# Designing a minibinder for a transposase zinc-finger protein

The target is a transposase IS204/IS1001/IS1096/IS1165 zinc-finger domain-containing protein from Actinomycetota.

Target sequence: MRATSLVKQMLALRSVTVIEVLVRPHELLIKLRLTRSRLVCPKCSYTTRSCYDTRTLDSRWRHLDIGTHQTWLSCQLRRLRCPTHGVITEAVPFARPVGESRFTRDFEHLVAWACAKMDKTTVTKLLRVAWRTVGTICERVVTPRARSQPS

Starting binder: QKLSEEEKFEEAEEQIKIFVELMKELGVSVDEFEKEVKEALKRYKKTGNEKAFIDFLVRMMIKMGGYIVLFIYQILKILQ

The two are predicted to dock like this:
């Protein structure tokens, strides 16, 4: 059975298609495409079929590890013109607005869950995330709105 | 559509199968983990003791580390 198919099943992410799974010595890179045609403003409920442009470089997020590999999601995103917010990169279903976190929502939720169950030092070793980053993630998960600072 | 409690356990068992097959594709043996997680899931289904199951998952995460992080998350999502 092919690893790509199994990875797709394990991810169980909605509204995306797995285009490619690249296995490297210490990384698993999963290239995704959004299945929805409408672009969604990350700051409000506005949606449109009108694409302003497509970003040249993929956006990347750290996701939950699979085996010994750090897992990254990669996705080429489009921008839309929001009547309220101007030209802005579309929202994605599995992460905060581009630039607000380099982690998926699932990653952040698991970090917060683990911090409630074990000491923070253990969490940093298990998830291979620095102490300060664990604190930042837990703060974001407890606070419903994203912080304004880039991370 | 929400899964019934029985359907949640069936989905969890399917996730165990998918994880085991993926580990085989990556050349990682998880036979002992497979036995332990199946037994823990059966105990949870029989007793309703969620705390004991969560404690088991925490112990396994500490023991195995990154091998099971995505798997544990998927199990938690299914059963909540």
């Amino acid at each position: 059975m092919r690893a790509t198919s199994l990875v797709k099943q394990m991810l169980a992410l909605r509204s995306v298609t797995v285009i490619e799974v690249l296995v490297r010595p210490h990384e698993l890179l999963i290239k995704l495409r959004l299945t929805r045609s409408r672009l969604v403003c990350p700051k409000c409920s506005y949606t449109t079929r009108s694409c302003y442009d497509t970003r040249t470089l993929d956006s990347r997020w750290r996701h939950l590890d699979i085996g010994t590999h750090q897992t990254w999601l990669s996705c080429q995103l489009r921008r839309l013109r929001c009547p309220t917010h101007g030209v802005i990169t579309e929202a994605v279903p599995f992460a905060r607005p581009v630039g607000e976190s380099r982690f998926t929502r699932d990653f952040e939720h698991l970090v917060a869950w683990a911090c409630a169950k074990m000491d923070k030092t253990t969490v940093t070793k298990l998830l291979r995330v620095a102490w300060r980053t664990v604190g930042t993630i837990c703060e974001r998960v407890v606070t419903p709105r994203a912080r304004s600072q880039p991370s | 559509q929400k899964l019934s409690e029985e359907e949640k356990f069936e989905e969890a068992e399917e996730q165990i199968k998918i994880f085991v097959e993926l580990m085989k594709e990556l050349g990682v043996s998880v036979d002992e983990f497979e036995k332990e997680v199946k037994e823990a899931l059966k105990r949870y289904k029989k007793t309703g003791n969620e705390k004991a199951f969560i404690d088991f998952l925490v112990r396994m995460m500490i023991k195995m580390g990154g091998y099971i992080v995505l798997f544990i998350y998927q199990i938690l999502k299914i059963l909540q």

All structures and binding outcomes here are computed, not measured.

## The helical faces

If the binder variant Ile18Phe/Ile62Gln/Phe71Tyr were made, would it lose grip on the target?

Prediction: Yes, its grip would loosen greatly, so the starting design remains the incumbent. Ile18 originally rests against target Gln9 and Met10, Ile62 meets target Met118, and Phe71 only grazes Met10. Added bulk or polarity may disturb these patches, but the candidate has no reliable placement to inspect.

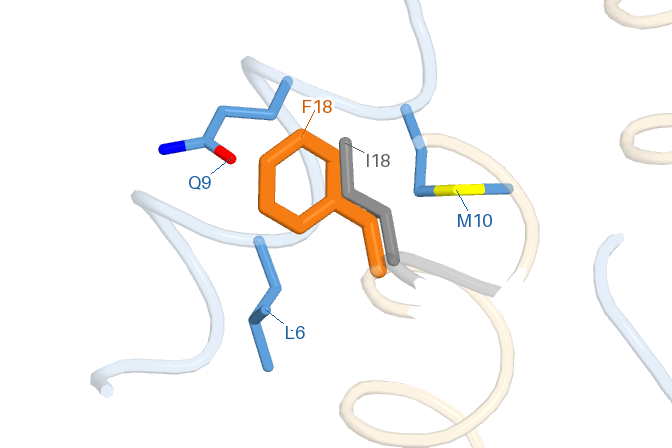
Ile18Phe near target Leu6, Gln9 and Met10, with the old side chain gray, the new one orange and target residues blue. The close-ups each come from a single predicted structure, whose polar contacts are dashed; the text follows the consensus of the predictions, so the two can differ.

Is Phe19Tyr/Leu22Gln/Tyr67Gln expected to increase affinity?

Prediction: No, a decrease is expected. Position 19 leaves target Met10, position 22 exchanges target Ala3 and Val7 for Met10, and position 67 keeps only a backbone hydrogen bond to target Gly67. Polar groups plausibly suit the greasy patch around 19 and 22 poorly.

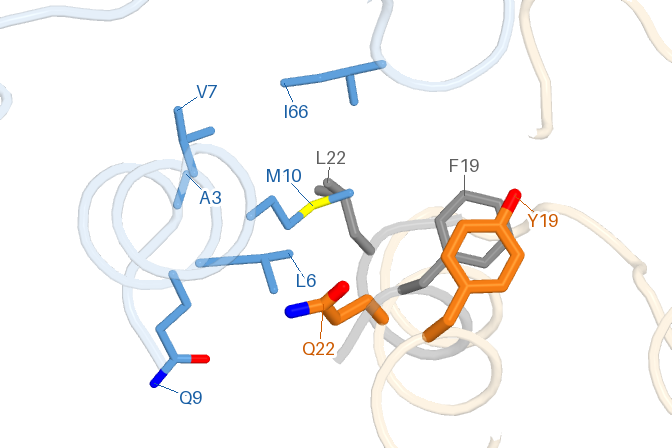
Leu22Gln and Phe19Tyr near target Ala3, Leu6, Val7 and Met10.

Would Ile18Leu/Val58Ile/Leu76Phe outcompete the incumbent?

Prediction: No, it would plausibly lose heavily. Val58 lies against target Trp113 and Lys117, and Leu76 also meets Trp113. All three replacements stay hydrophobic, yet no dependable complex emerges, suggesting that shape matters too.

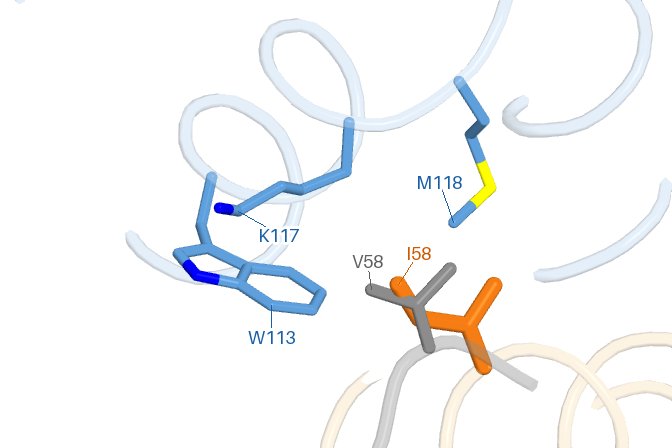
Val58Ile near target Trp113, Lys117 and Met118.

Suppose I order Gln15Tyr. Does it bind better or worse than the incumbent?

Prediction: Better, and it becomes the incumbent. In the binder's first helix, Gln15 only brushes target Gln9 and Met10. Tyrosine packs against Met10 and hydrogen-bonds to its backbone, a pairing that likely explains the gain.

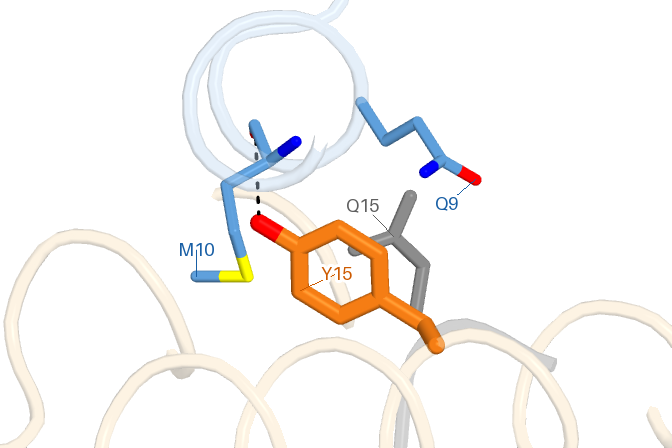
Gln15Tyr beside target Gln9 and Met10.

I need a binder at least as good as the incumbent. Does Phe19Tyr/Glu21Gln/Gly66Ala clear that bar?

Prediction: No, it falls short. Tyr19 retains target Met10, and loop residue Ala66 keeps its backbone bond to target Leu126 while adding contact with Asp65. Neutral Gln21 forfeits the salt bridge to target Arg2, one possible cost.

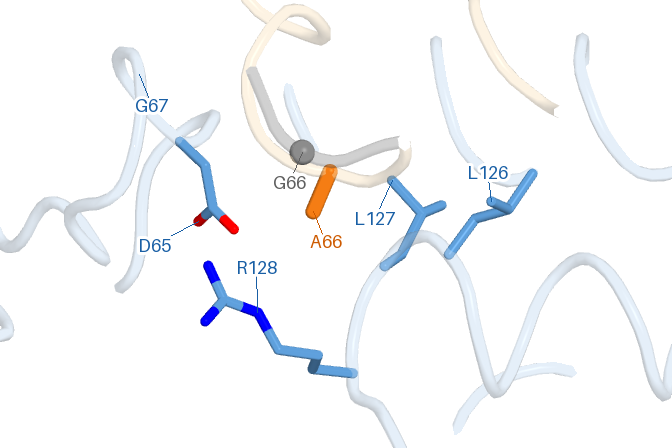
Gly66Ala near target Asp65, Leu126 and Arg128.

If Glu25Ala/Leu70Met/Gln74Leu were made, would its grip weaken?

Prediction: Yes, considerably. Met70 preserves leucine's contacts, but Ala25 cannot form the salt bridge to target Arg2. Leu74 trades a hydrogen bond to the target's Leu11 backbone for packing against Met10. The lost polar links may outweigh a new salt bridge between binder Lys77 and target Asp106.

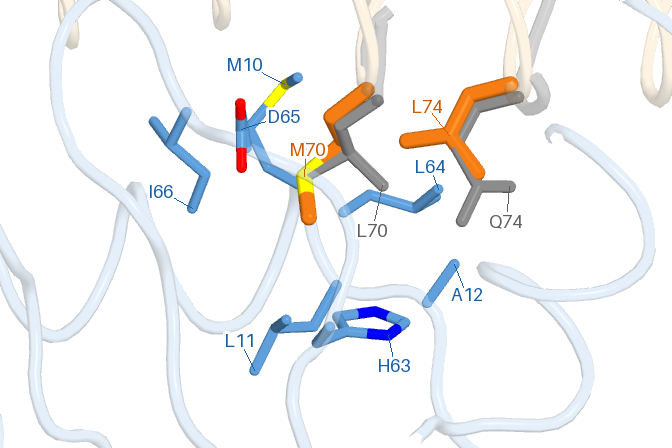
Leu70Met and Gln74Leu near target Met10, Leu11, Leu64 and Ile66.

## Around target Leu126 and the first helix

Is Met61Tyr expected to raise affinity?

Prediction: No, affinity is expected to fall. In the binder's third helix, tyrosine keeps methionine's contacts with target Leu126 and Leu127 and adds Met118. However, binder Tyr73 loses target Leu110, perhaps because the new ring competes for space.

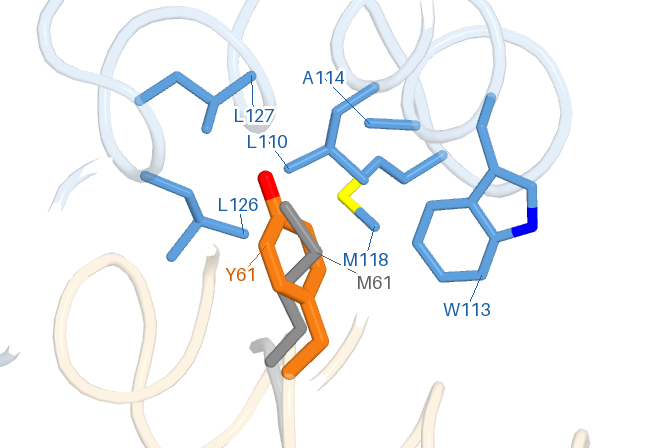
Met61Tyr near target Met118, Leu126 and Leu127.

Would Met61Tyr/Val69Ala/Tyr73Lys outcompete the incumbent?

Prediction: Yes, plausibly, and all three replacements carry forward. Tyr61 now touches only target Leu126. In the fourth helix, Ala69 retains just target Leu64, while Lys73 keeps Leu64 and Asp106 but loses tyrosine's hydrogen bond. Since Met61Tyr alone loses, the other replacements matter: slimmer neighbours may accommodate its ring, and lysine's charge may suit Asp106.

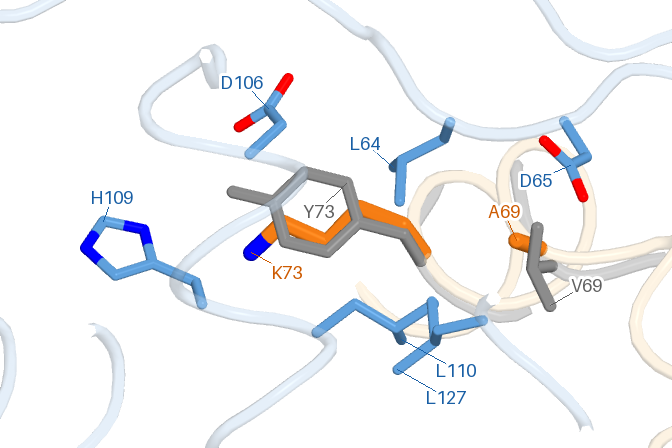
Tyr73Lys and Val69Ala near target Leu64, Asp106 and Leu110.

Would an order of Glu21Asp/Ile62Thr give me a better or worse binder?

Prediction: Worse; binding drops. Position 21 still meets target Leu6, and position 62 still skims target Leu126. These unchanged contacts explain little, although binder Gly65 and Tyr67 both lose target Arg128.

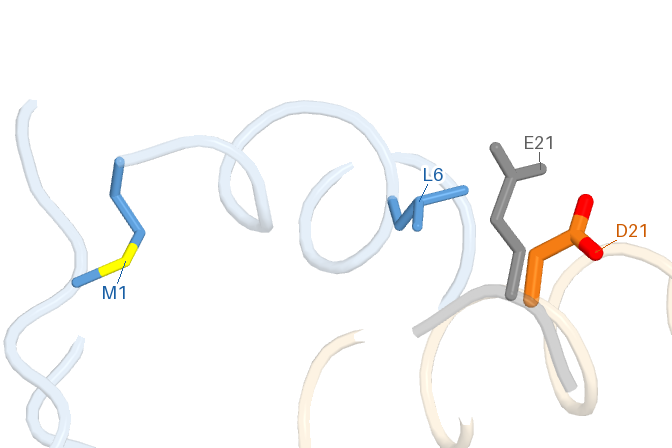
Glu21Asp near target Met1 and Leu6.

Does Tyr15Phe/Leu26Thr at least match the incumbent?

Prediction: No, it falls far short, with no credible bound arrangement. Phenylalanine lacks the hydroxyl for bonding to the target's Met10 backbone. Threonine offers less hydrophobic reach where Leu26 meets target Val23, Leu28 and His69. Either loss could matter.

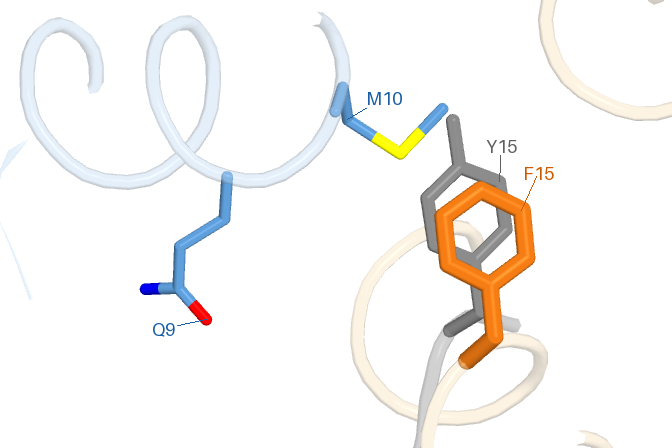
Tyr15Phe beside target Gln9 and Met10.

If Val28His/Tyr61Phe were made, would it lose grip?

Prediction: No, its grip would tighten, making it the incumbent. Loop residue His28 touches target Thr68, as valine does. Position 61 expands from target Leu126 alone to include Trp113, Met118 and Leu127. Removing the hydroxyl may help the ring settle into this hydrophobic patch, though neither replacement is tested alone.

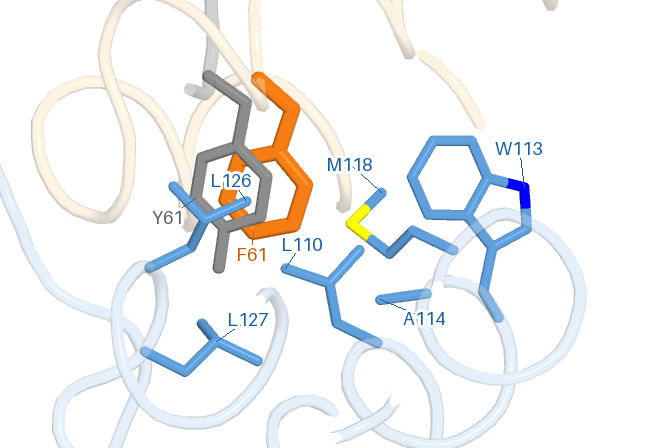
Tyr61Phe among target Trp113, Met118, Leu126 and Leu127.

## Along the target's loop around Gly67

Is Leu22Lys/Met23Phe/Ala69Val expected to increase affinity?

Prediction: No, a large decrease is expected, and the binder's placement becomes uncertain. Leu22 sits among target Ala3, Leu6, Val7 and Ile66, a poor setting for charge. Larger side chains might also crowd Met23's site at target Ile66 and Gly67, or Ala69's at target Leu64.

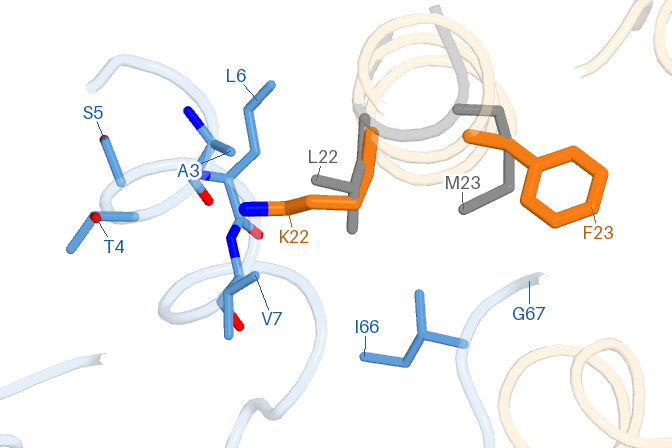
Leu22Lys and Met23Phe, laid onto the earlier design's pose, near target Leu6, Val7, Ile66 and Gly67.

Would Tyr67Asn outcompete the incumbent?

Prediction: No, it would plausibly lose. Asparagine keeps the contacts with target Gly67 and gains hydrogen bonds to target Arg128 and the Thr68 backbone. In this setting they apparently fail to offset lost packing on Thr68, and between binder Leu26 and target His69.

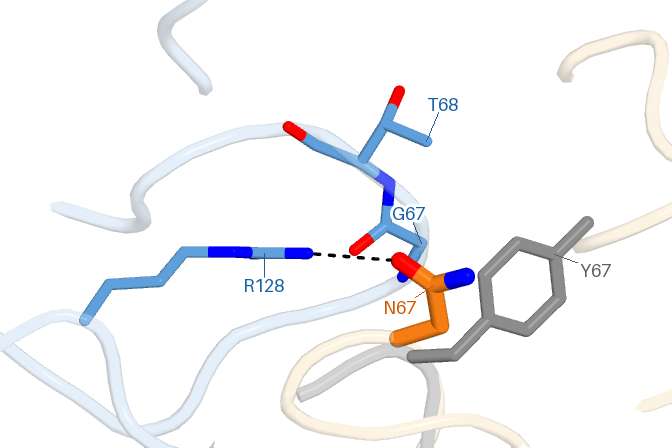
Tyr67Asn near target Gly67, Thr68 and Arg128.

If I order His28Ser/Ile62Val/Tyr67Arg, is binding better or worse?

Prediction: Neither; it is about the same, and the incumbent stays. Ser28 largely withdraws from target Thr68, while Val62 retains target Met118. Arg67 preserves tyrosine's contacts with target Gly67 and Thr68, suggesting that a long side chain can stand in for the ring.

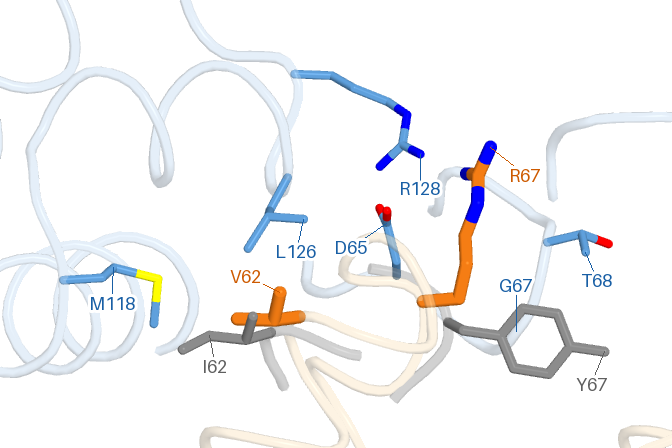
Tyr67Arg and Ile62Val near target Gly67, Thr68 and Met118.

I need to equal the incumbent or beat it. Does Glu11Leu/Tyr67Asn qualify?

Prediction: No, it falls below that bar. Neither residue at binder position 11 engages the target consistently. Asn67 again exchanges packing on target Thr68 for hydrogen bonds, and binder Leu22 loses target Ala3.

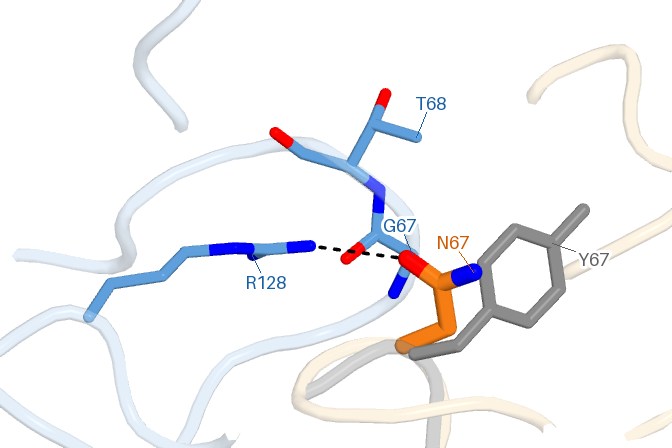
Tyr67Asn beside target Gly67, Thr68 and Arg128.

If Met23Leu/Gly66Val were made, would its hold loosen?

Prediction: Yes, sharply. Position 23 pulls back from target Ile66 and Gly67. Val66 touches target Gly67 but loses glycine's backbone bond to Leu126, while binder Val58 leaves target Trp113 and Lys117. A branched residue may distort this binder loop.

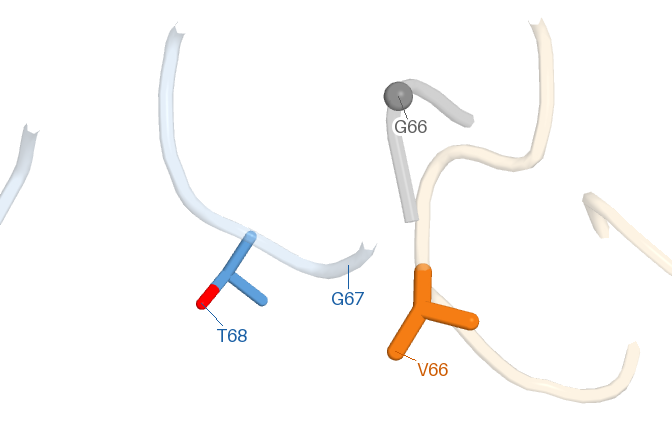
Gly66Val near target Gly67 and Thr68, with the old binder laid onto the new pose.

Is Phe61Tyr/Tyr67Asn/Leu70Ile expected to increase affinity?

Prediction: Yes, an increase is expected, and all three replacements are kept. Tyr61 meets target Leu110 and Leu126, giving up Trp113, Met118 and Leu127. Asn67 leaves target Thr68 and hydrogen-bonds to Arg128, as binder Gly65 now does. Ile70 drops target His63 but retains Met10, Leu64, Ile66 and the backbone bond to Asp65. Since Tyr67Asn alone loses, the combination seems to matter, perhaps by reseating the fourth helix.

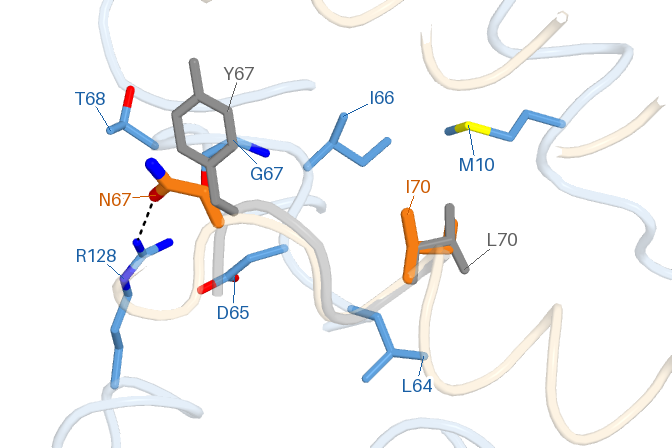
Leu70Ile and Tyr67Asn near target Met10, Leu64, Ile66, Gly67 and Arg128.

## What the target wants from a binder

That last candidate is the overall best, with a confidently modelled interface and far better predicted binding than the start.

Final binder: QKLSEEEKFEEAEEYIKIFVELMKELGHSVDEFEKEVKEALKRYKKTGNEKAFIDFLVRMYIKMGGNIAIFIKQILKILQ

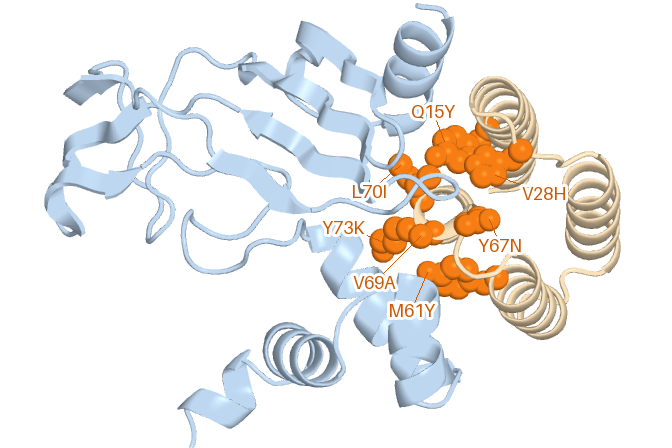
The whole final complex, with the target pale blue, the binder pale orange and side chains that differ from the start as orange spheres.

The predictions favor hydrophobic binder residues Ile18, Phe19, Leu22 and Ile70 around target Met10 and its neighbours. Tyr15 adds both packing and a hydrogen bond there, the only gain isolated to one replacement. Binder Val58, Ile72 and Leu76 cover target Trp113, while an aromatic residue at 61 meets Leu126 when paired with slimmer residues at 69 and 73.

At the edges, they favor complementary charges: binder Glu21 and Glu25 near target Arg2, and Lys73 and Lys77 near target Asp106. Binder positions 67 and 70 hold the target's loop through backbone hydrogen bonds, with Asn67 favored only alongside Tyr61 and Ile70.

They argue against polar residues at binder position 22, reshaping Ile18 or Met23, enlarging Gly66, and removing Tyr15's hydroxyl or the acids facing Arg2. These cautions come from combined replacements, so individual blame remains uncertain.